Our target is a DUF427 domain-containing protein from an unclassified Mesorhizobium.

Target sequence: MQGSEAISRRPIGGMSIEPFLGTVTVRFSDAIVAATDRAKVLREEGHEPVFYIPFEDIYFDLFEKTNTTSECALKGTASYWRVHAVGGSADDFMWAYETPDTAALAIARHGAFDPKRARIDVDPKEDKRHTPHVME

Starting minibinder sequence: MKKLTFDELAELFEAEYEAYLAQGVSPSRAREQAYDDLFRRYRGVGDIQDLFKLQHIVLKAQQ

Backbone model:
Amino acid sequence: MQGSEAISRRPIGGMSIEPFLGTVTVRFSDAIVAATDRAKVLREEGHEPVFYIPFEDIYFDLFEKTNTTSECALKGTASYWRVHAVGGSADDFMWAYETPDTAALAIARHGAFDPKRARIDVDPKEDKRHTPHVME
Amino acid sequence: MKKLTFDELAELFEAEYEAYLAQGVSPSRAREQAYDDLFRRYRGVGDIQDLFKLQHIVLKAQQ
Repeated sequence: MQGSEAISRRPIGGMSIEPFLGTVTVRFSDAIVAATDRAKVLREEGHEPVFYIPFEDIYFDLFEKTNTTSECALKGTASYWRVHAVGGSADDFMWAYETPDTAALAIARHGAFDPKRARIDVDPKEDKRHTPHVME
Repeated sequence: MKKLTFDELAELFEAEYEAYLAQGVSPSRAREQAYDDLFRRYRGVGDIQDLFKLQHIVLKAQQ
């Protein structure tokens, strides 16, 4: 995004959160358990991007919140959910920062999914580059 | 554009399902294929929670 200076975009602690332009679909077994066109992408230096999906785009009927928590200095306390489907369940499948610290307010009421247990399909929106020149 | 209702999504699913059956696809595969096609085509025009509920009904009923 270019040309607007109204909102600071500098990373805090090497972390940034931006709207993702495209769709994200999350599957467990053969079931779609979350799907959105309004994900946020969290980037930290040295880490793979993490996609956060709004709670309203998650099928919570298949999920059970557990007592597992973890702490992040920048984001706060994460809560964890187990998912249930035919053929089994998976612990620590989804997490969320229910009361995120200031740096992570943009992912309030969003959930993220463990890529080792979830099939996460990310489909960026096609666009033409703003700069038409291939080089430079 | 007006959101499709649950009943409209269910009718579209049934049409896709019958088409797969006519091609000789087994019922369980036809349900899976029909739902996947419906989801891809209509995830932007239906209530996503209705699509989740429909998935539960048409795919979980075989379990």

All the structures and binding outcomes here are computational predictions, and none has been measured.

## Design 1: D36L and F52L

We begin with two binder edits, D36L and F52L, and predicted affinity falls sharply. Originally, Asp36 on the binder's second helix forms a salt bridge with target Arg27. Phe52, on the third helix, lies against target residues Ile32 to Ala34 and the loop from Asp57 to Tyr59. Leucine offers neither the charge nor the broad ring, and the model cannot place this binder reliably. The starting sequence remains our baseline, the best design so far.

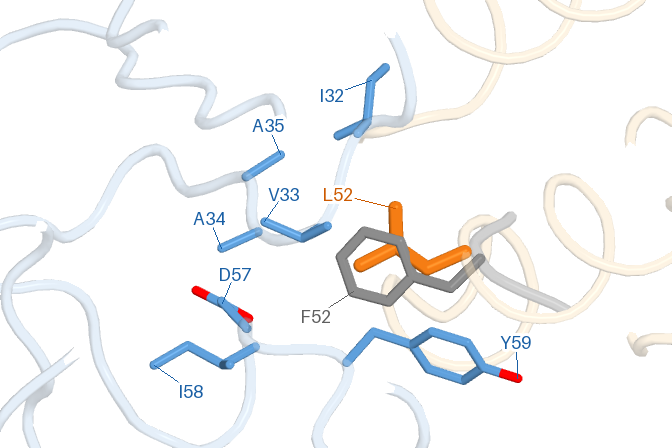
Binder edit F52L, with the old side chain gray, the new one orange, and target residues including Ile32, Ala34 and Tyr59 blue. Throughout, dashed lines are the polar contacts of just the one model drawn; only those that persist from model to model count as bonds in the text.

## Design 2: Along the third helix

Next come F52M, K53L, H56V and K60I, which together rank far worse. Binder Lys53 and His56 only graze target Tyr59, and Lys60 has no lasting contact, so suspicion falls on position 52. Flexible methionine may be a poor substitute for a flat ring, though we have no dependable complex to check. We keep the baseline.

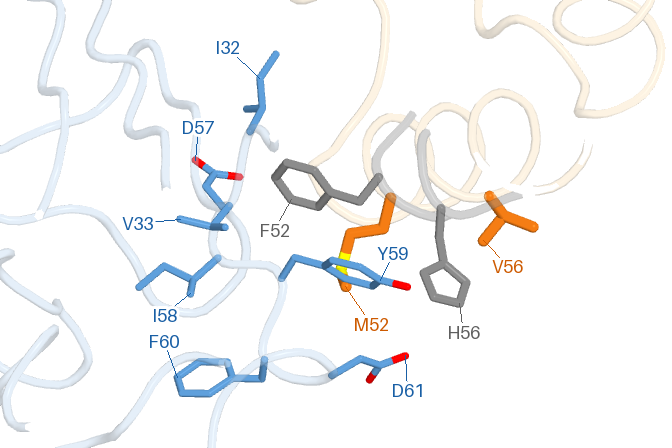
F52M and H56V, laid onto the baseline pose near target Ile32, Tyr59 and Asp61.

## Design 3: F13Y and D36N

The pair F13Y and D36N is computed to be favorable. Binder position 13 makes no steady contact before or after, while Asn36 gives up the salt bridge to target Arg27 with nothing persistent in its place. That bridge appears dispensable, but the contacts don't explain the gain. Both edits enter the baseline.

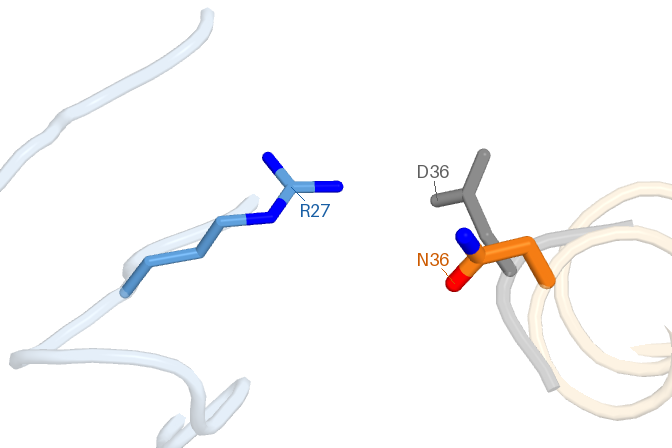
D36N beside target Arg27.

## Design 4: M1P

With M1P alone, the design ranks worse. Neither methionine nor proline engages the target from this first position of the binder, so the interface offers no explanation. Methionine stays.

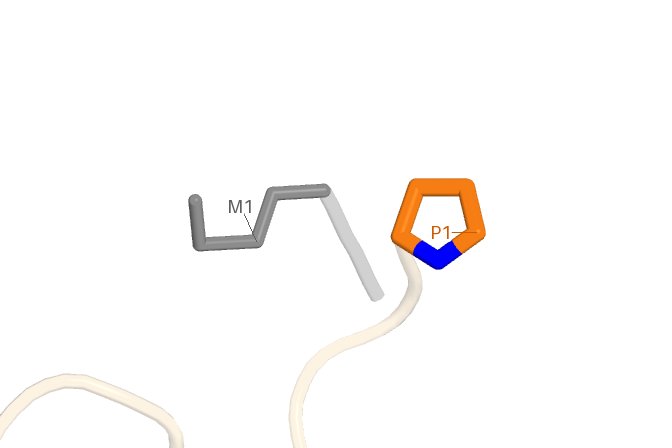
M1P, with no target residue close enough to draw.

## Design 5: Positions 39, 43, 52 and 56

Now take F39Y, R43M, F52E and H56L: by the model, this design is far less likely to bind. In the baseline, binder Phe39 rests on target Thr25, Ile32 and Ala35, while binder Arg43 leans on target Thr23 and hydrogen-bonds to Thr25. After the edits, no convincing arrangement emerges. Glutamate at 52 would bring a negative charge close to the target's nonpolar side chains and its Asp57, a plausible penalty that we can't separate from the other changes. None is kept.

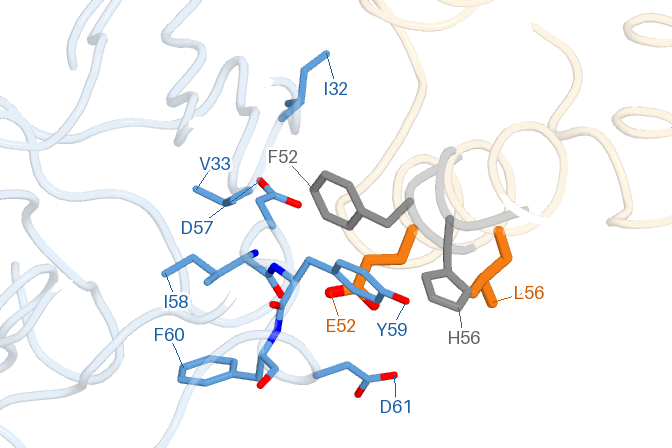
F52E and H56L, superimposed on the baseline pose beside target Ile32, Asp57 and Tyr59.

## Design 6: Q33N

The single edit Q33N is predicted to be strongly deleterious. The side chain shortens by one carbon, and neither version holds on to the target. Elsewhere, however, binder Phe39 loses its packing against target Thr25, which suggests an indirect effect on how the second helix sits. We retain Gln33.

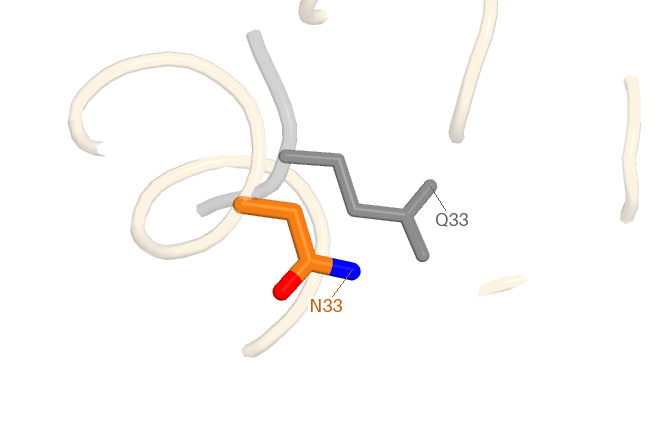
Q33N on the binder, with no target residue within drawing range.

## Design 7: Positions 49, 52, 55 and 63

Combining Q49I, F52W, Q55H and Q63I sends predicted affinity steeply down. In the baseline, binder Gln49 hydrogen-bonds to the backbone of target Glu56 and Ile58. Binder Gln55 does the same at target Ile32 and packs against it and Ala31, whereas Gln63 merely brushes target Val86. Isoleucine's side chain cannot hydrogen-bond, histidine has a different geometry, and tryptophan may be too bulky. Any of these could be why the binder's placement becomes uncertain, and the baseline stands.

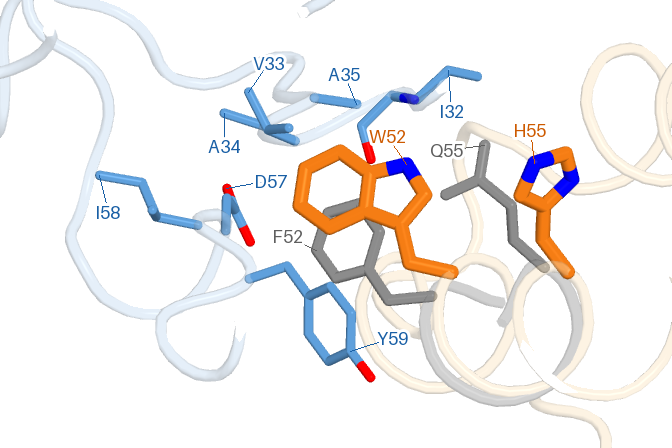
F52W and Q55H, overlaid on the baseline pose with target Ile32 to Ala35 and Asp57 to Tyr59.

## Design 8: K53I

On its own, K53I ranks far worse. Both side chains just skim target Tyr59, so the visible differences lie elsewhere: binder Ile48 stops packing against target Asp57, and binder Glu32 comes close to target Asp30. A shift that brings those negative charges together could account for the result. Lys53 stays.

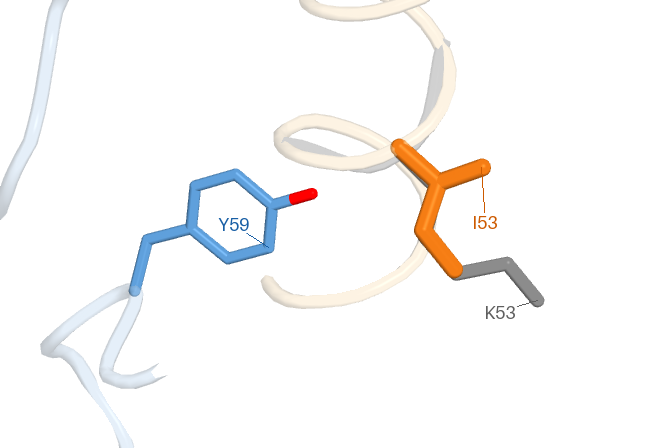
K53I next to target Tyr59.

## Design 9: Positions 32, 38, 46 and 49

With E32L, L38V, G46A and Q49K, predicted affinity rises. Binder Leu32 now packs against target Asp30, where glutamate had no stable contact and risked repulsion. Binder Lys49 keeps the backbone hydrogen bond to target Glu56 but not the one to Ile58, and positions 38 and 46 still make no regular contact.

Some packing is lost too, between binder Phe52 and target Ile32 and Val33, and between binder Leu59 and target Ala31. Removing the acid at 32 is an attractive explanation for the net gain, but no design isolates it. All four edits carry forward.

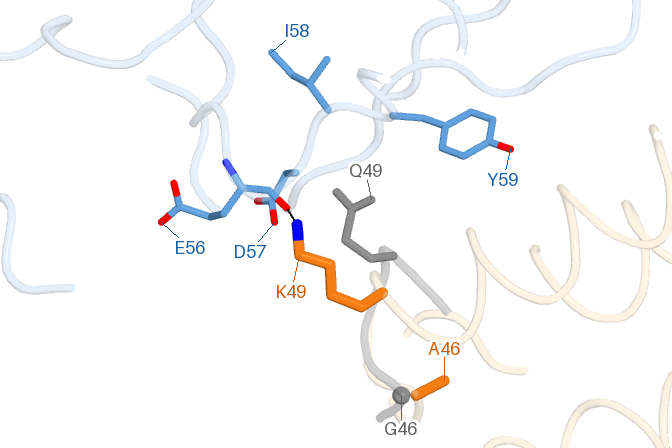
Q49K and G46A with the target loop from Glu56 to Tyr59.

## Design 10: K49R and F52L

Together, K49R and F52L are computed to be highly unfavorable, and no reliable complex forms. Arginine could in principle preserve the binder's hydrogen bond to the backbone of target Glu56. The likelier cost is losing the ring that covers target Ala34, Asp57, Ile58 and Tyr59. We drop both edits.

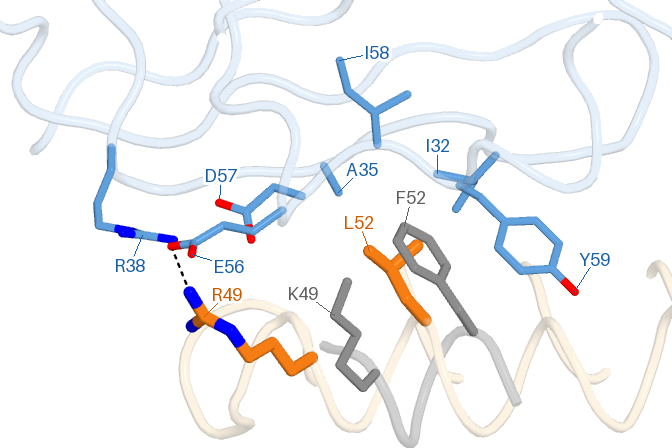
F52L and K49R among target residues including Ile32, Glu56 and Tyr59.

## Design 11: D47Y

D47Y makes the design more likely to bind, by the model. This binder loop position has no consistent target contact as either aspartate or tyrosine. We can credit the edit, since it comes alone, but the contacts don't tell us why it helps. Tyr47 joins the baseline.

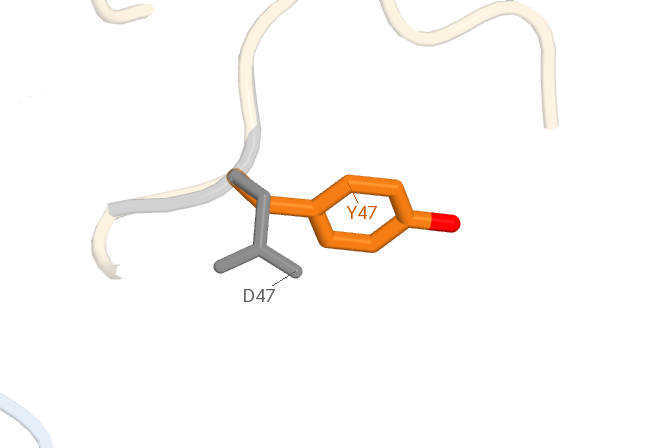
D47Y, with no target residue near enough to appear.

## Design 12: N36D and F52V

For N36D with F52V, the ranking is far worse. In the current baseline, binder Asn36 does hydrogen-bond to target Arg27. Aspartate might restore the original salt bridge, but small, branched valine probably cannot span the target surface from Ala34 to Tyr59 as phenylalanine does. The model settles on no clear binding mode, and neither edit survives.

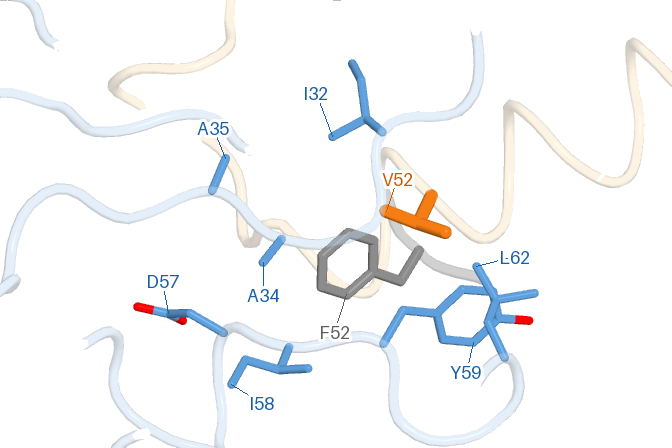
F52V facing target residues including Ala34, Ile58 and Tyr59.

## Design 13: Positions 32, 35, 52 and 59

The set L32I, Y35F, F52L and L59F is predicted to be severely deleterious. Beforehand, binder Leu32 sits against target Asp30, while binder Tyr35 and Leu59 touch the target only lightly. Afterward, the complex is too uncertain to read. Every replacement is hydrophobic, so shape seems to matter, perhaps most at the closely packed position 52. The baseline is unchanged.

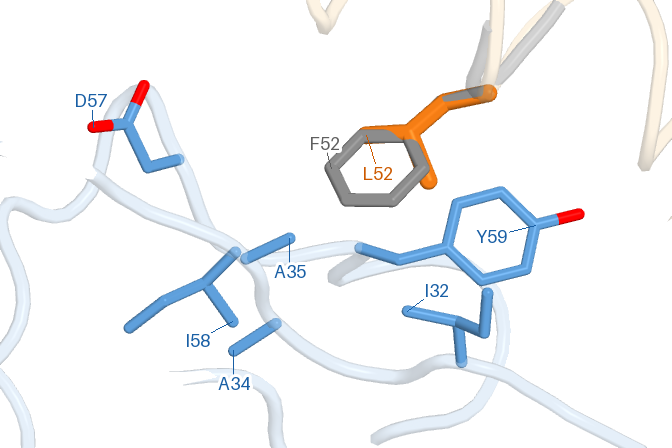
F52L, placed on the baseline pose near target Ala34, Asp57 and Tyr59.

## Design 14: Positions 14, 32, 36 and 59

Make E14L, L32I, N36E and L59Y, and predicted affinity falls a long way. Yet binder Ile32 still meets target Asp30, and binder Glu36 turns the hydrogen bond with target Arg27 into a salt bridge. Binder position 14 remains uninvolved, while position 59 keeps its faint contact with target Asp30 and Ala31 but no longer reaches target Tyr59 or Leu62. These contacts don't explain so large a drop, and they remind us that a new salt bridge guarantees nothing. We discard the set.

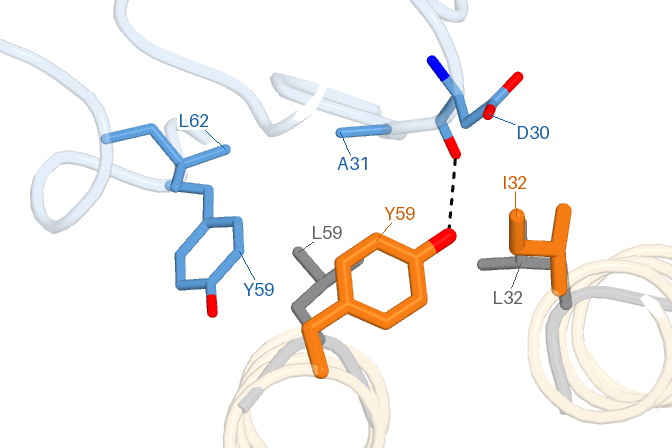
Binder edits L59Y and L32I beside target Asp30, Ala31, Tyr59 and Leu62.

## Design 15: Positions 32, 35, 48 and 52

Here L32K, Y35I, I48M and F52D are computed to be very unfavorable, leaving no trustworthy placement. Binder Tyr35 and Ile48 have only glancing contacts to lose, and Lys32 could conceivably pair with target Asp30. Aspartate at 52, though, replaces a large nonpolar surface with a charge near target Asp57, probably the heaviest cost. We stay with the baseline.

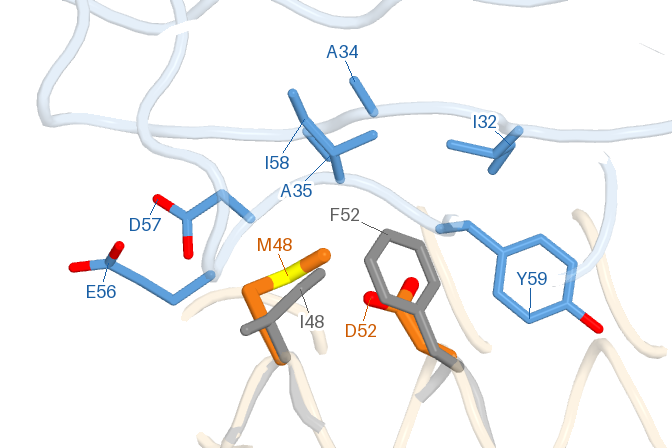
F52D and I48M, mapped onto the baseline pose near target Ala35, Glu56, Asp57 and Tyr59.

## Design 16: F39Y and I48L

With F39Y and I48L, the model finds binding far less likely. Binder Ile48 only grazes target Ala35, Glu56 and Asp57, whereas binder Phe39 nestles against target Thr25, Ile32 and Ala35. Tyrosine's hydroxyl may lack room or a partner there, but we have no credible complex to inspect and can't rule out the leucine. Neither edit is adopted.

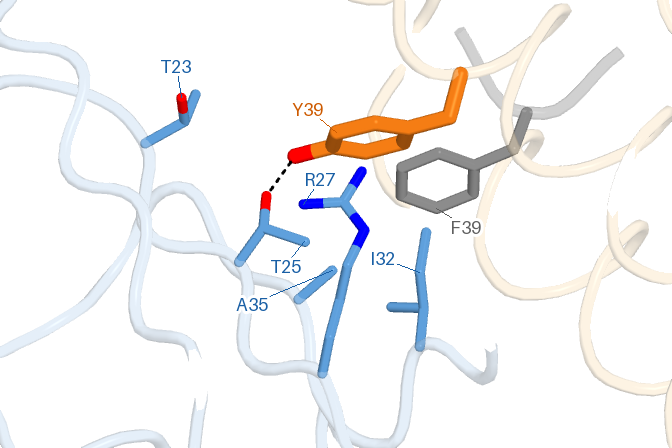
F39Y near target Thr25, Ile32 and Ala35.

## What this target asks of a binder

The best overall is design 11, which ranks far better than the start and has a confidently predicted interface. It carries F13Y, E32L, D36N, L38V, G46A, D47Y and Q49K.

Final sequence: MKKLTFDELAELYEAEYEAYLAQGVSPSRARLQAYNDVFRRYRGVAYIKDLFKLQHIVLKAQQ

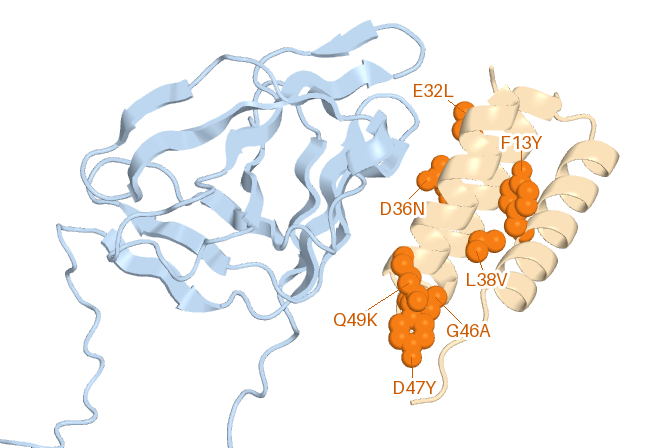
The whole final complex, with the target pale blue, the binder pale orange, and side chains that differ from the start as orange spheres.

The predictions favor a binder built around two phenylalanines: Phe39 on the target's strand residues Thr25, Ile32 and Ala35, and Phe52 against target Ala34 and the Asp57 to Tyr59 loop. Every design replacing either ranks far worse, although those replacements always come with other edits.

Around the rings, the modelled interface uses side chains that donate or accept hydrogen bonds. Binder Asn36 pairs with target Arg27, binder Arg43 with target Thr25, and binder Gln55 with the backbone of target Ile32, while also packing against target Ala31 and Tyr59. Opposite target Asp30, the favored design places an uncharged leucine at position 32.

The predictions argue against acids at binder positions 32 and 36, tyrosine at 39, and aliphatic, acidic or bulkier residues at 52, all on evidence from combined edits. Single edits favor keeping Met1, Gln33 and Lys53 and placing tyrosine at 47, so positions that hardly meet the target deserve care as well.